# Substitutions at an antibody interface with a DUF2442 protein

The target is a bacterial DUF2442 domain-containing protein, and the binder is an antibody Fv.

Target sequence: MYWDVKVVRPQPDYTLYVELENGQKGLFDMKPYLDHGIFRELRDTAYFARVDILFGAVTWPNGQDVAPETLLAELKQPA

Starting design: VH: EVQLLESGGGLVQPGGSLRLSCAASGFTFSDYYMAWVRQAPGKGLEWVSLLSRKGDSAYYADSVKGRFTISRDNSKNTLFLQMNRLRVEDTAVYFCVRRFHLLSGTLELWGRGTLVTVSS VL: DIQMTQSPSTLSASVGDRVTMTCRASQTILKSLAWYQQKPGKAPKLLIYQASNLQSGIPSRFSGSGSGTEFTLTISSLQPDDVATYYCQQALGPRTFGLGTKVEIK

Predicted structure:
């Protein structure tokens, strides 16, 4: 899909750098989600760094994921 | 009470158009991504469309792309699906669905559905 | 696309029985799986999200397990109110549903 994630890199302060297959690039801030359910585990910065891509979606080993449409709609251009 | 209530279904000939509405109540509608999912009679569930919180990013299944348009009016707590060039295979119950608030693609709250029948 | 295969297609059991049904993804989806209950003439209702988390308001006799490609929904003691079709859904990419397992009382 055109919203598939091509590159994800963990950044300081719980931010992800993301590049999409459609050429869009930006930062996605995970901080608003860190108090909710399974996303609390991401507060551990060593675990946060284990972010990966599976079938075009951002994932972590214990099953946390970010819906691709959320990334596409809410990416912010780098400052 | 948290509710989603679909309307606008009915009988239409192939090539016709219909507009579905979904009235939302009991929650802050503008905080949620919304979706349409359909179920043909006696069949399983098929995702149709998804719309961002502000209504500025829309996503469609390949089977409806170019024919259906999803939209919302956050001031009226209403989701819409404009269906054009309808085909017999579009016959289904159409559900309005609220996506899970967290980042997951899980579909949390479902309306009761509205039946669309495309037949000559 | 990720294919979701549910088994069995139909399951008959007695009230009080432990009931288990499975969902298999064609590729790993980690824990990005939801389970839905749909009673005849009604809308689907979310039971389980992220493979094993019970949705608020759902009876504790429902539980989910699994990760990767193999997932299980269990009803610890089947009740008459549990007669329904159960669907799994992968939530990782494009939303793909299984074809359902119909649960009946014998």

Numbering runs sequentially along each chain, without an antibody numbering scheme. The heavy chain meets the target's helical stretch from Glu69 to Glu74 and a hydrophobic patch around Phe39. The light chain covers target Leu54, Phe55, Ala57 and Asp65. All structures and binding effects here are computed predictions, not measurements.

## Light CDR-L3 and heavy CDR-H2

The first variant is light p.Leu92Glu, replacing a leucine that rests against target Leu54, Ala57 and Asp65. Predicted binding deteriorates. No reliable binding geometry emerges; a carboxylate is probably ill-suited to nonpolar neighbours and a nearby aspartate.

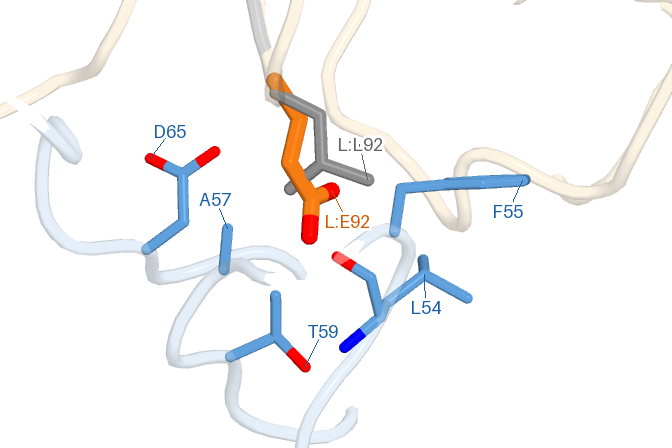
Light p.Leu92Glu near target Leu54, Ala57 and Asp65, with the old side chain gray, the new one orange and target residues blue. The close-ups each come from a single predicted structure, whose polar contacts are dashed; some don't hold up in repeat predictions, and the text doesn't count them.

Light p.Leu92His puts an imidazole in place of the same leucine. Set against the working design, its predicted binding is inferior. The placement is again uncertain, suggesting that a polar ring cannot reproduce leucine's fit.

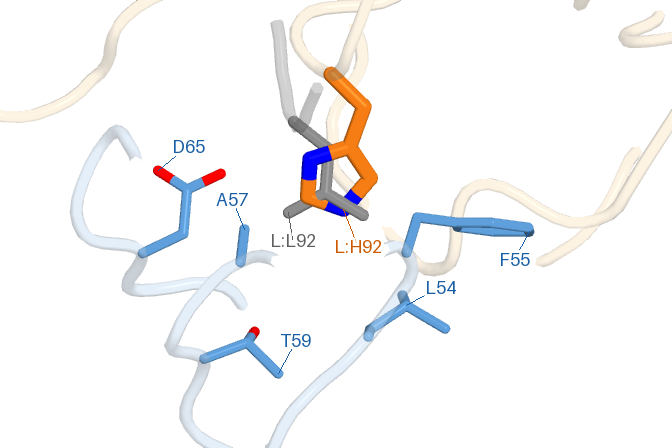
Light p.Leu92His near target Leu54, Ala57 and Asp65.

Heavy p.Tyr59Phe removes the hydroxyl from a ring that contacts target Trp3, Glu69 and Leu72 and hydrogen-bonds to the Glu69 backbone. Following this substitution, modelled binding is enhanced, and it enters the working design. Phenylalanine keeps the packing, while heavy Tyr33 gains target Ala73 and light Pro94 gains target Met1. The hydrogen bond appears dispensable, perhaps because it does not repay the cost of burying a hydroxyl.

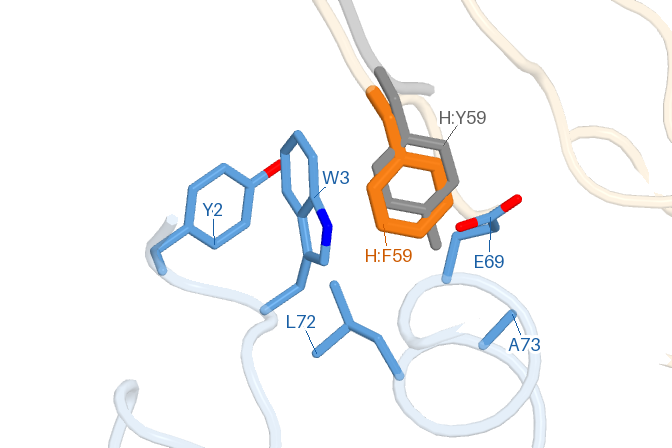
Heavy p.Tyr59Phe beside target Trp3, Glu69 and Leu72.

## The target helix and hydrophobic patches

Heavy p.Tyr33Trp and p.Ser57Ala come with light p.Leu92Ser. Heavy Tyr33 lies along target Glu69, Thr70, Ala73 and Glu74, hydrogen-bonding to the last; heavy Ser57 touches Ala73, and light Leu92 has its original contacts. Should these substitutions be made, recognition is expected to deteriorate sharply. The complex cannot be modelled dependably. Crowding by tryptophan and lost leucine packing are both plausible causes.

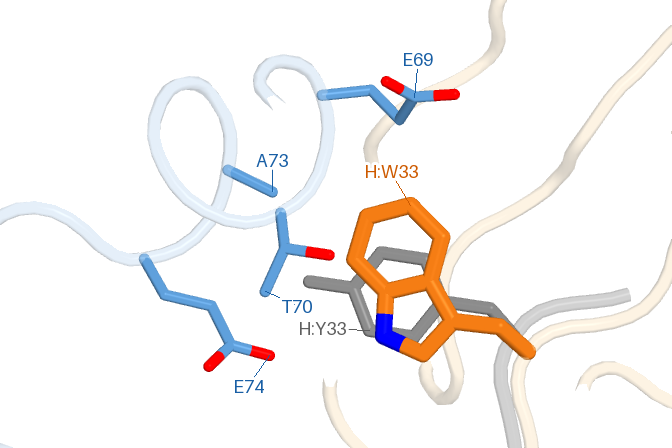
Heavy p.Tyr33Trp near target Glu69, Thr70, Ala73 and Glu74.

Next are heavy p.Leu102Met and light p.Ile29Leu and p.Leu92Val. Heavy Leu102 contacts target His36 and Phe39, light Ile29 grazes Leu54, and light Leu92 spans Leu54, Ala57 and Asp65. With these substitutions, binding is likely to be poorer. Heavy Met102 shifts to target Tyr33 with a backbone hydrogen bond to Thr70, light Leu29 meets Phe55, and light Val92 retains only Ala57. Heavy Arg99 also loses its salt bridge to target Glu69. That loss or valine's shorter reach may contribute, but neither is isolated.

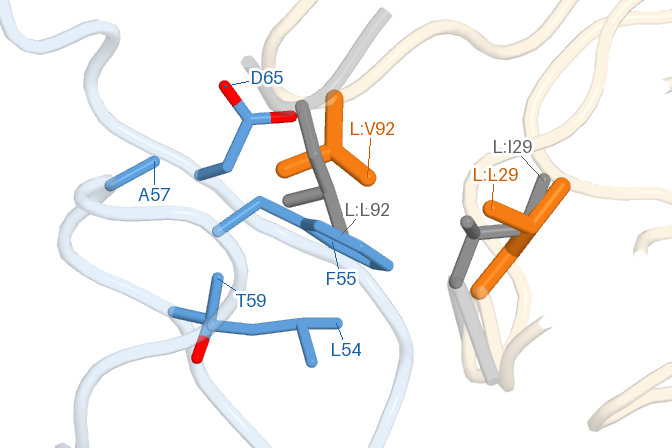
Light p.Leu92Val and p.Ile29Leu near target Leu54, Phe55 and Ala57.

Heavy p.Phe59Glu and p.Leu103Trp accompany light p.Thr28Phe. Heavy Phe59 covers target Trp3, Glu69 and Leu72, and light Thr28 touches Leu54. Heavy Leu103 nestles among target Phe28, Met30, Tyr33, Phe39 and Val66, its backbone hydrogen-bonded to that of Ala67. The modelled complex is likely much looser than with the working design. Its geometry is unresolved; an acid beside target Glu69 or an overfilled pocket could be responsible.

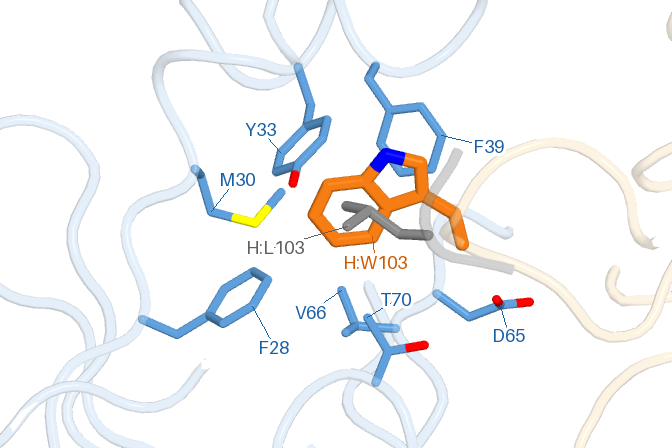
Heavy p.Leu103Trp among target Phe28, Met30, Tyr33, Phe39 and Val66.

## Heavy CDR-H1 and light CDR-L3

Heavy p.Tyr33Thr shortens the residue that lies along the target helix and bonds to Glu74. Computed binding deteriorates. Threonine only brushes target Glu69, presumably leaving uncovered the surface that the ring occupied.

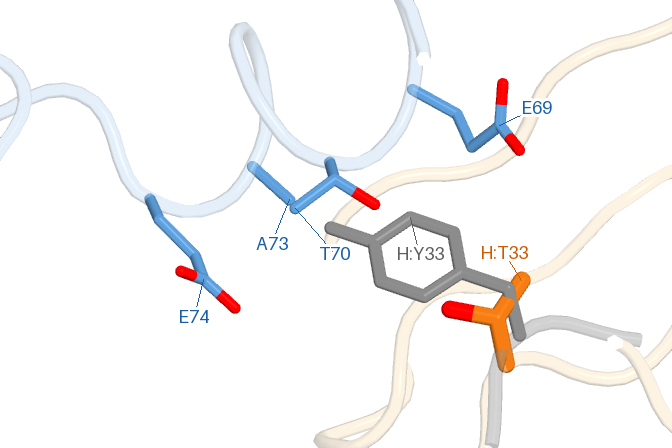
Heavy p.Tyr33Thr facing target Glu69, Thr70, Ala73 and Glu74.

Light p.Leu92Tyr replaces the leucine against target Leu54, Ala57 and Asp65 with a phenol. Compared with the working design, its predicted binding is far inferior. No trustworthy arrangement results, and the ring may be too large for the space.

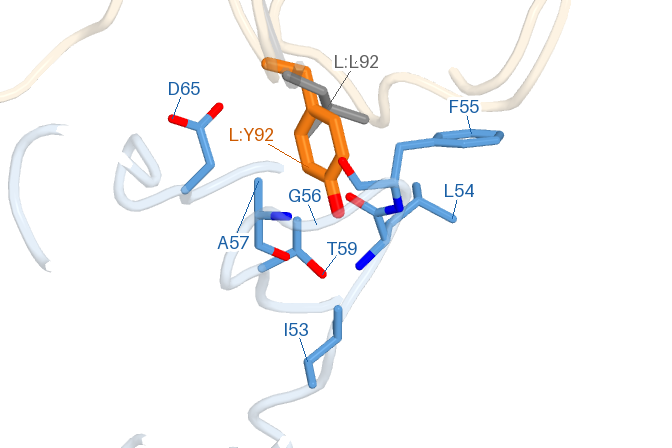
Light p.Leu92Tyr laid onto the working design's pose, near target Leu54, Phe55, Ala57 and Asp65.

Light p.Leu92Phe replaces that leucine with a wholly nonpolar ring. Following this substitution, modelled binding is reduced, and the placement remains uncertain. Hydrophobicity alone seems insufficient: leucine's size and branching probably matter too.

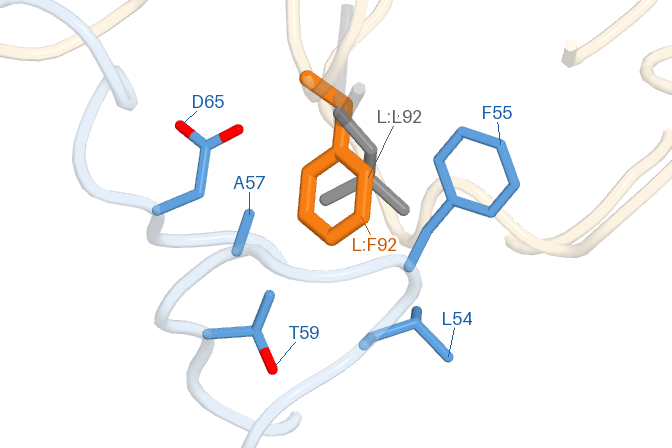
Light p.Leu92Phe near target Leu54, Ala57 and Asp65.

## The heavy chain along the helix

Heavy p.Tyr33Gly, p.Leu50Ala and p.Phe59Trp alter three residues that touch target Glu69; Tyr33 also reaches along to Glu74, and Phe59 to Trp3 and Leu72. Should all be made, recognition is expected to deteriorate. The model settles on no clear geometry. The two truncations may remove support around Glu69, though the tryptophan could also be responsible.

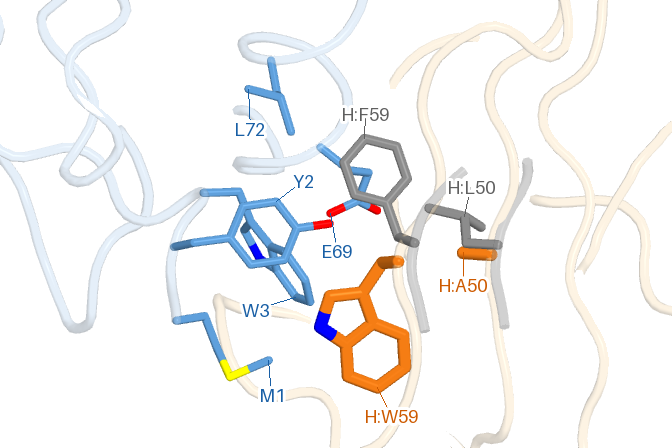
Heavy p.Phe59Trp and p.Leu50Ala laid onto the working design's pose, near target Trp3, Glu69 and Leu72.

Heavy p.Ser57Val replaces a small polar residue touching target Ala73. With this substitution, binding is likely to be better, and it is carried forward. Valine contacts both Leu72 and Ala73, and light Lys31 gains target Gly63. A branched hydrocarbon plausibly suits this nonpolar side of the helix.

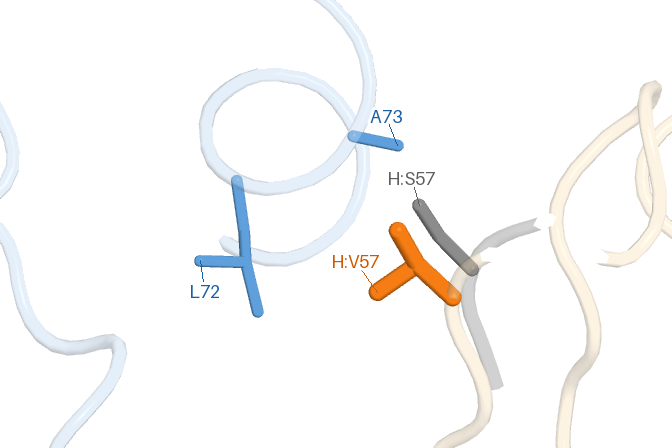
Heavy p.Ser57Val beside target Leu72 and Ala73.

Heavy p.Leu50Ile moves the branch point of a side chain resting on target Glu69. The modelled complex is likely about as tight as before, so leucine stays. Isoleucine keeps the contact, suggesting that either shape fits, although heavy Tyr33 loses packing with target Glu74 and light Gln50 loses a hydrogen bond to Asp65.

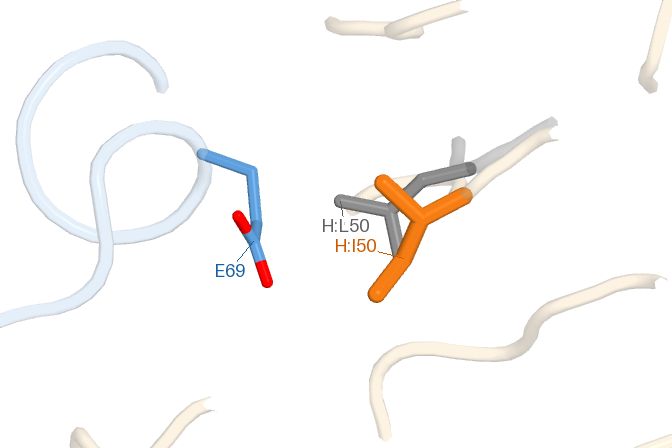
Heavy p.Leu50Ile beside target Glu69.

Heavy p.Ser52Tyr enlarges a residue that only skims target Ala73. Predicted binding deteriorates. The ring reaches Ala73 and Glu74, and heavy Leu103 gains a backbone hydrogen bond to Thr70. However, heavy Tyr33 loses packing with Glu74, heavy Val57 with Leu72, and light Lys31 with Gly63. The two tyrosines may compete for the same surface.

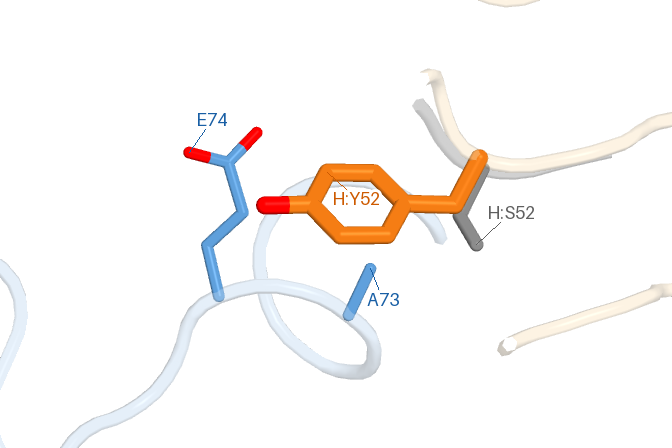
Heavy p.Ser52Tyr near target Ala73 and Glu74.

Heavy p.Ser52Tyr now comes with heavy p.Tyr33Asn and light p.Gln55Glu. Heavy Ser52 skims target Ala73, heavy Tyr33 covers the helix, and light Gln55 has no steady target contact. Against the working design, predicted binding is superior, and all three are kept. Heavy Asn33 hydrogen-bonds to target Glu69 and Thr70, while heavy Tyr52 takes over the former ring's packing and its bond to Glu74. Light Glu55 makes no lasting contact, and heavy Arg53 loses its salt bridge to Glu74. Since Tyr52 alone fares worse, asparagine plausibly makes room for it, though a role for Glu55 is not excluded.

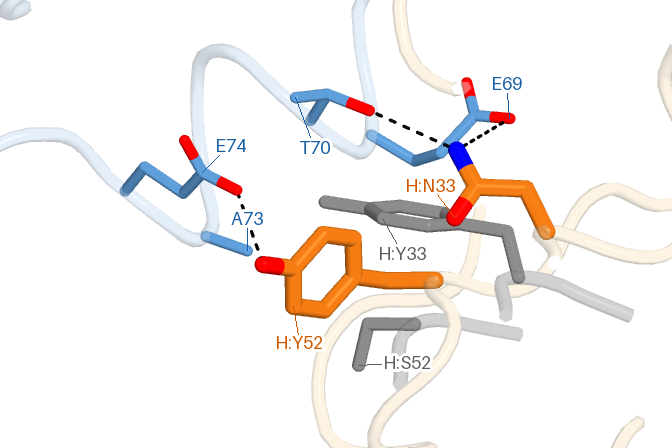
Heavy p.Tyr33Asn and p.Ser52Tyr along target Glu69, Thr70, Ala73 and Glu74.

## CDR-H3 and the light-chain loops

Heavy p.Phe100Leu and p.Ser104Ile come with light p.Gly93Arg and p.Arg95Asn. Heavy Phe100 has no steady target contact, and heavy Ser104 grazes target Asp65 and Ala67. Light Gly93 grazes Phe55 and Ala57, and light Arg95 now rests on Pro68. Following these substitutions, modelled binding is enhanced, and all four are retained. Heavy Ile104 meets target Phe39, while light Arg93 forms a salt bridge with Asp4 and lies against Phe55. Light Ser32 gains a hydrogen bond to Asp65. Heavy Leu100 and light Asn95 make no steady contact. Added hydrophobic coverage and charge pairing may explain the gain, but their shares are unknown.

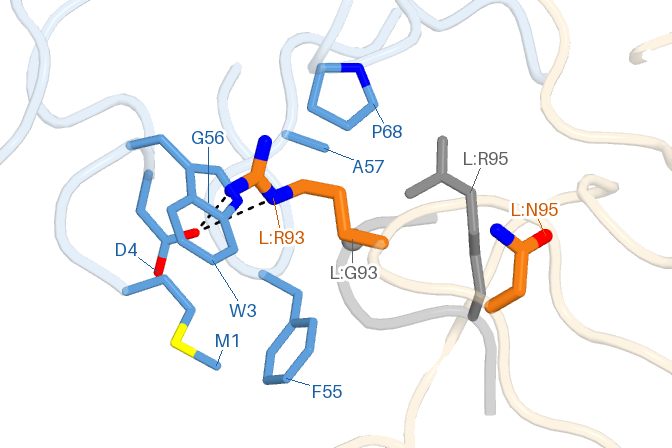
Light p.Gly93Arg and p.Arg95Asn near target Asp4, Phe55 and Pro68.

Heavy p.Arg99Leu replaces the arginine that forms a salt bridge with target Glu69. Should it be made, recognition is expected to deteriorate. Leucine scarcely reaches Glu69, and neighbouring CDR-H3 contacts rearrange. Heavy Arg53 regains its bridge to target Glu74, which apparently cannot make up for the lost charge pair.

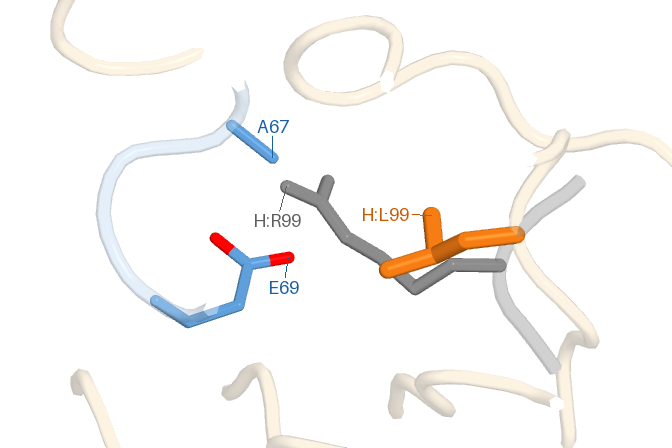
Heavy p.Arg99Leu near target Ala67 and Glu69.

Heavy p.Ile104Gly joins light p.Ile29Thr, p.Leu30His and p.Arg93Gln. Heavy Ile104 touches target Phe39. Light Ile29 grazes Leu54, light Leu30 contacts Leu54, Thr59 and Gly63, and light Arg93 engages Asp4 and Phe55. With these substitutions, binding is likely to be much poorer. Heavy Gly104 trades the Phe39 contact for a backbone hydrogen bond to Asp65, while light Ser32 loses its bond there. Light Thr29 and Gln93 touch Phe55, and light His30 meets Leu54 and Pro61. The missing Asp4 salt bridge and reduced hydrophobic packing probably contribute, though no substitution is isolated.

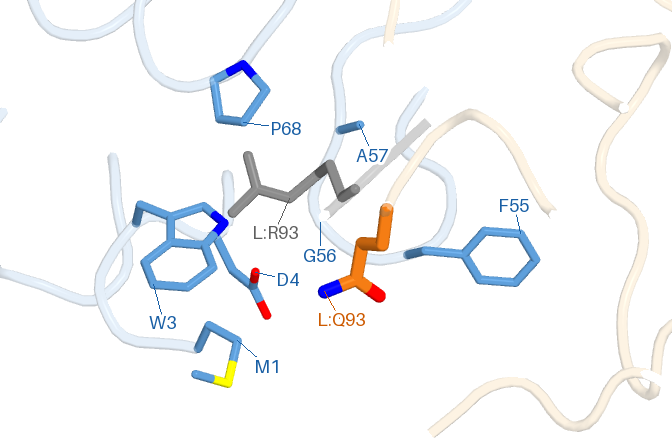
Light p.Arg93Gln near target Asp4 and Phe55.

## The whole interface

The best design carries heavy p.Tyr33Asn, p.Ser52Tyr, p.Ser57Val, p.Tyr59Phe, p.Phe100Leu and p.Ser104Ile, with light p.Gln55Glu, p.Gly93Arg and p.Arg95Asn. It is predicted to bind far better than the starting design, through a confidently modelled interface.

Final design: VH: EVQLLESGGGLVQPGGSLRLSCAASGFTFSDYNMAWVRQAPGKGLEWVSLLYRKGDVAFYADSVKGRFTISRDNSKNTLFLQMNRLRVEDTAVYFCVRRLHLLIGTLELWGRGTLVTVSS VL: DIQMTQSPSTLSASVGDRVTMTCRASQTILKSLAWYQQKPGKAPKLLIYQASNLESGIPSRFSGSGSGTEFTLTISSLQPDDVATYYCQQALRPNTFGLGTKVEIK

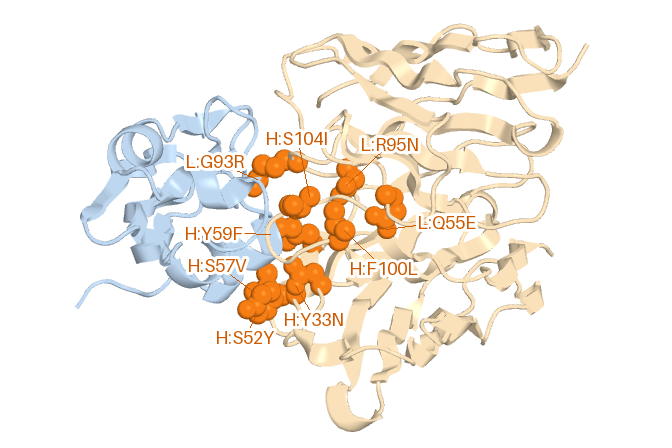
The final complex, with the target pale blue, the binder pale orange and side chains that differ from the start as orange spheres.

Along the target helix, the predictions favor a positive charge at heavy 99 opposite Glu69, leucine or isoleucine at heavy 50, and nonpolar Val57 and Phe59 on the heavy chain beside target Leu72. They favor heavy Tyr52 in the company of the small hydrogen-bonding Asn33, and disfavor tyrosines at both positions or threonine at heavy 33 with no ring to replace the lost one.

Elsewhere, they favor leucine at light 92 over every acidic or aromatic replacement tried alone. With support only from grouped substitutions, they also favor aliphatic heavy Leu103 and Ile104 around target Phe39, and light Arg93 opposite target Asp4. The changes to avoid are those likely to crowd these snug patches, strip their hydrophobic cover or leave target Glu69 without its charged partner.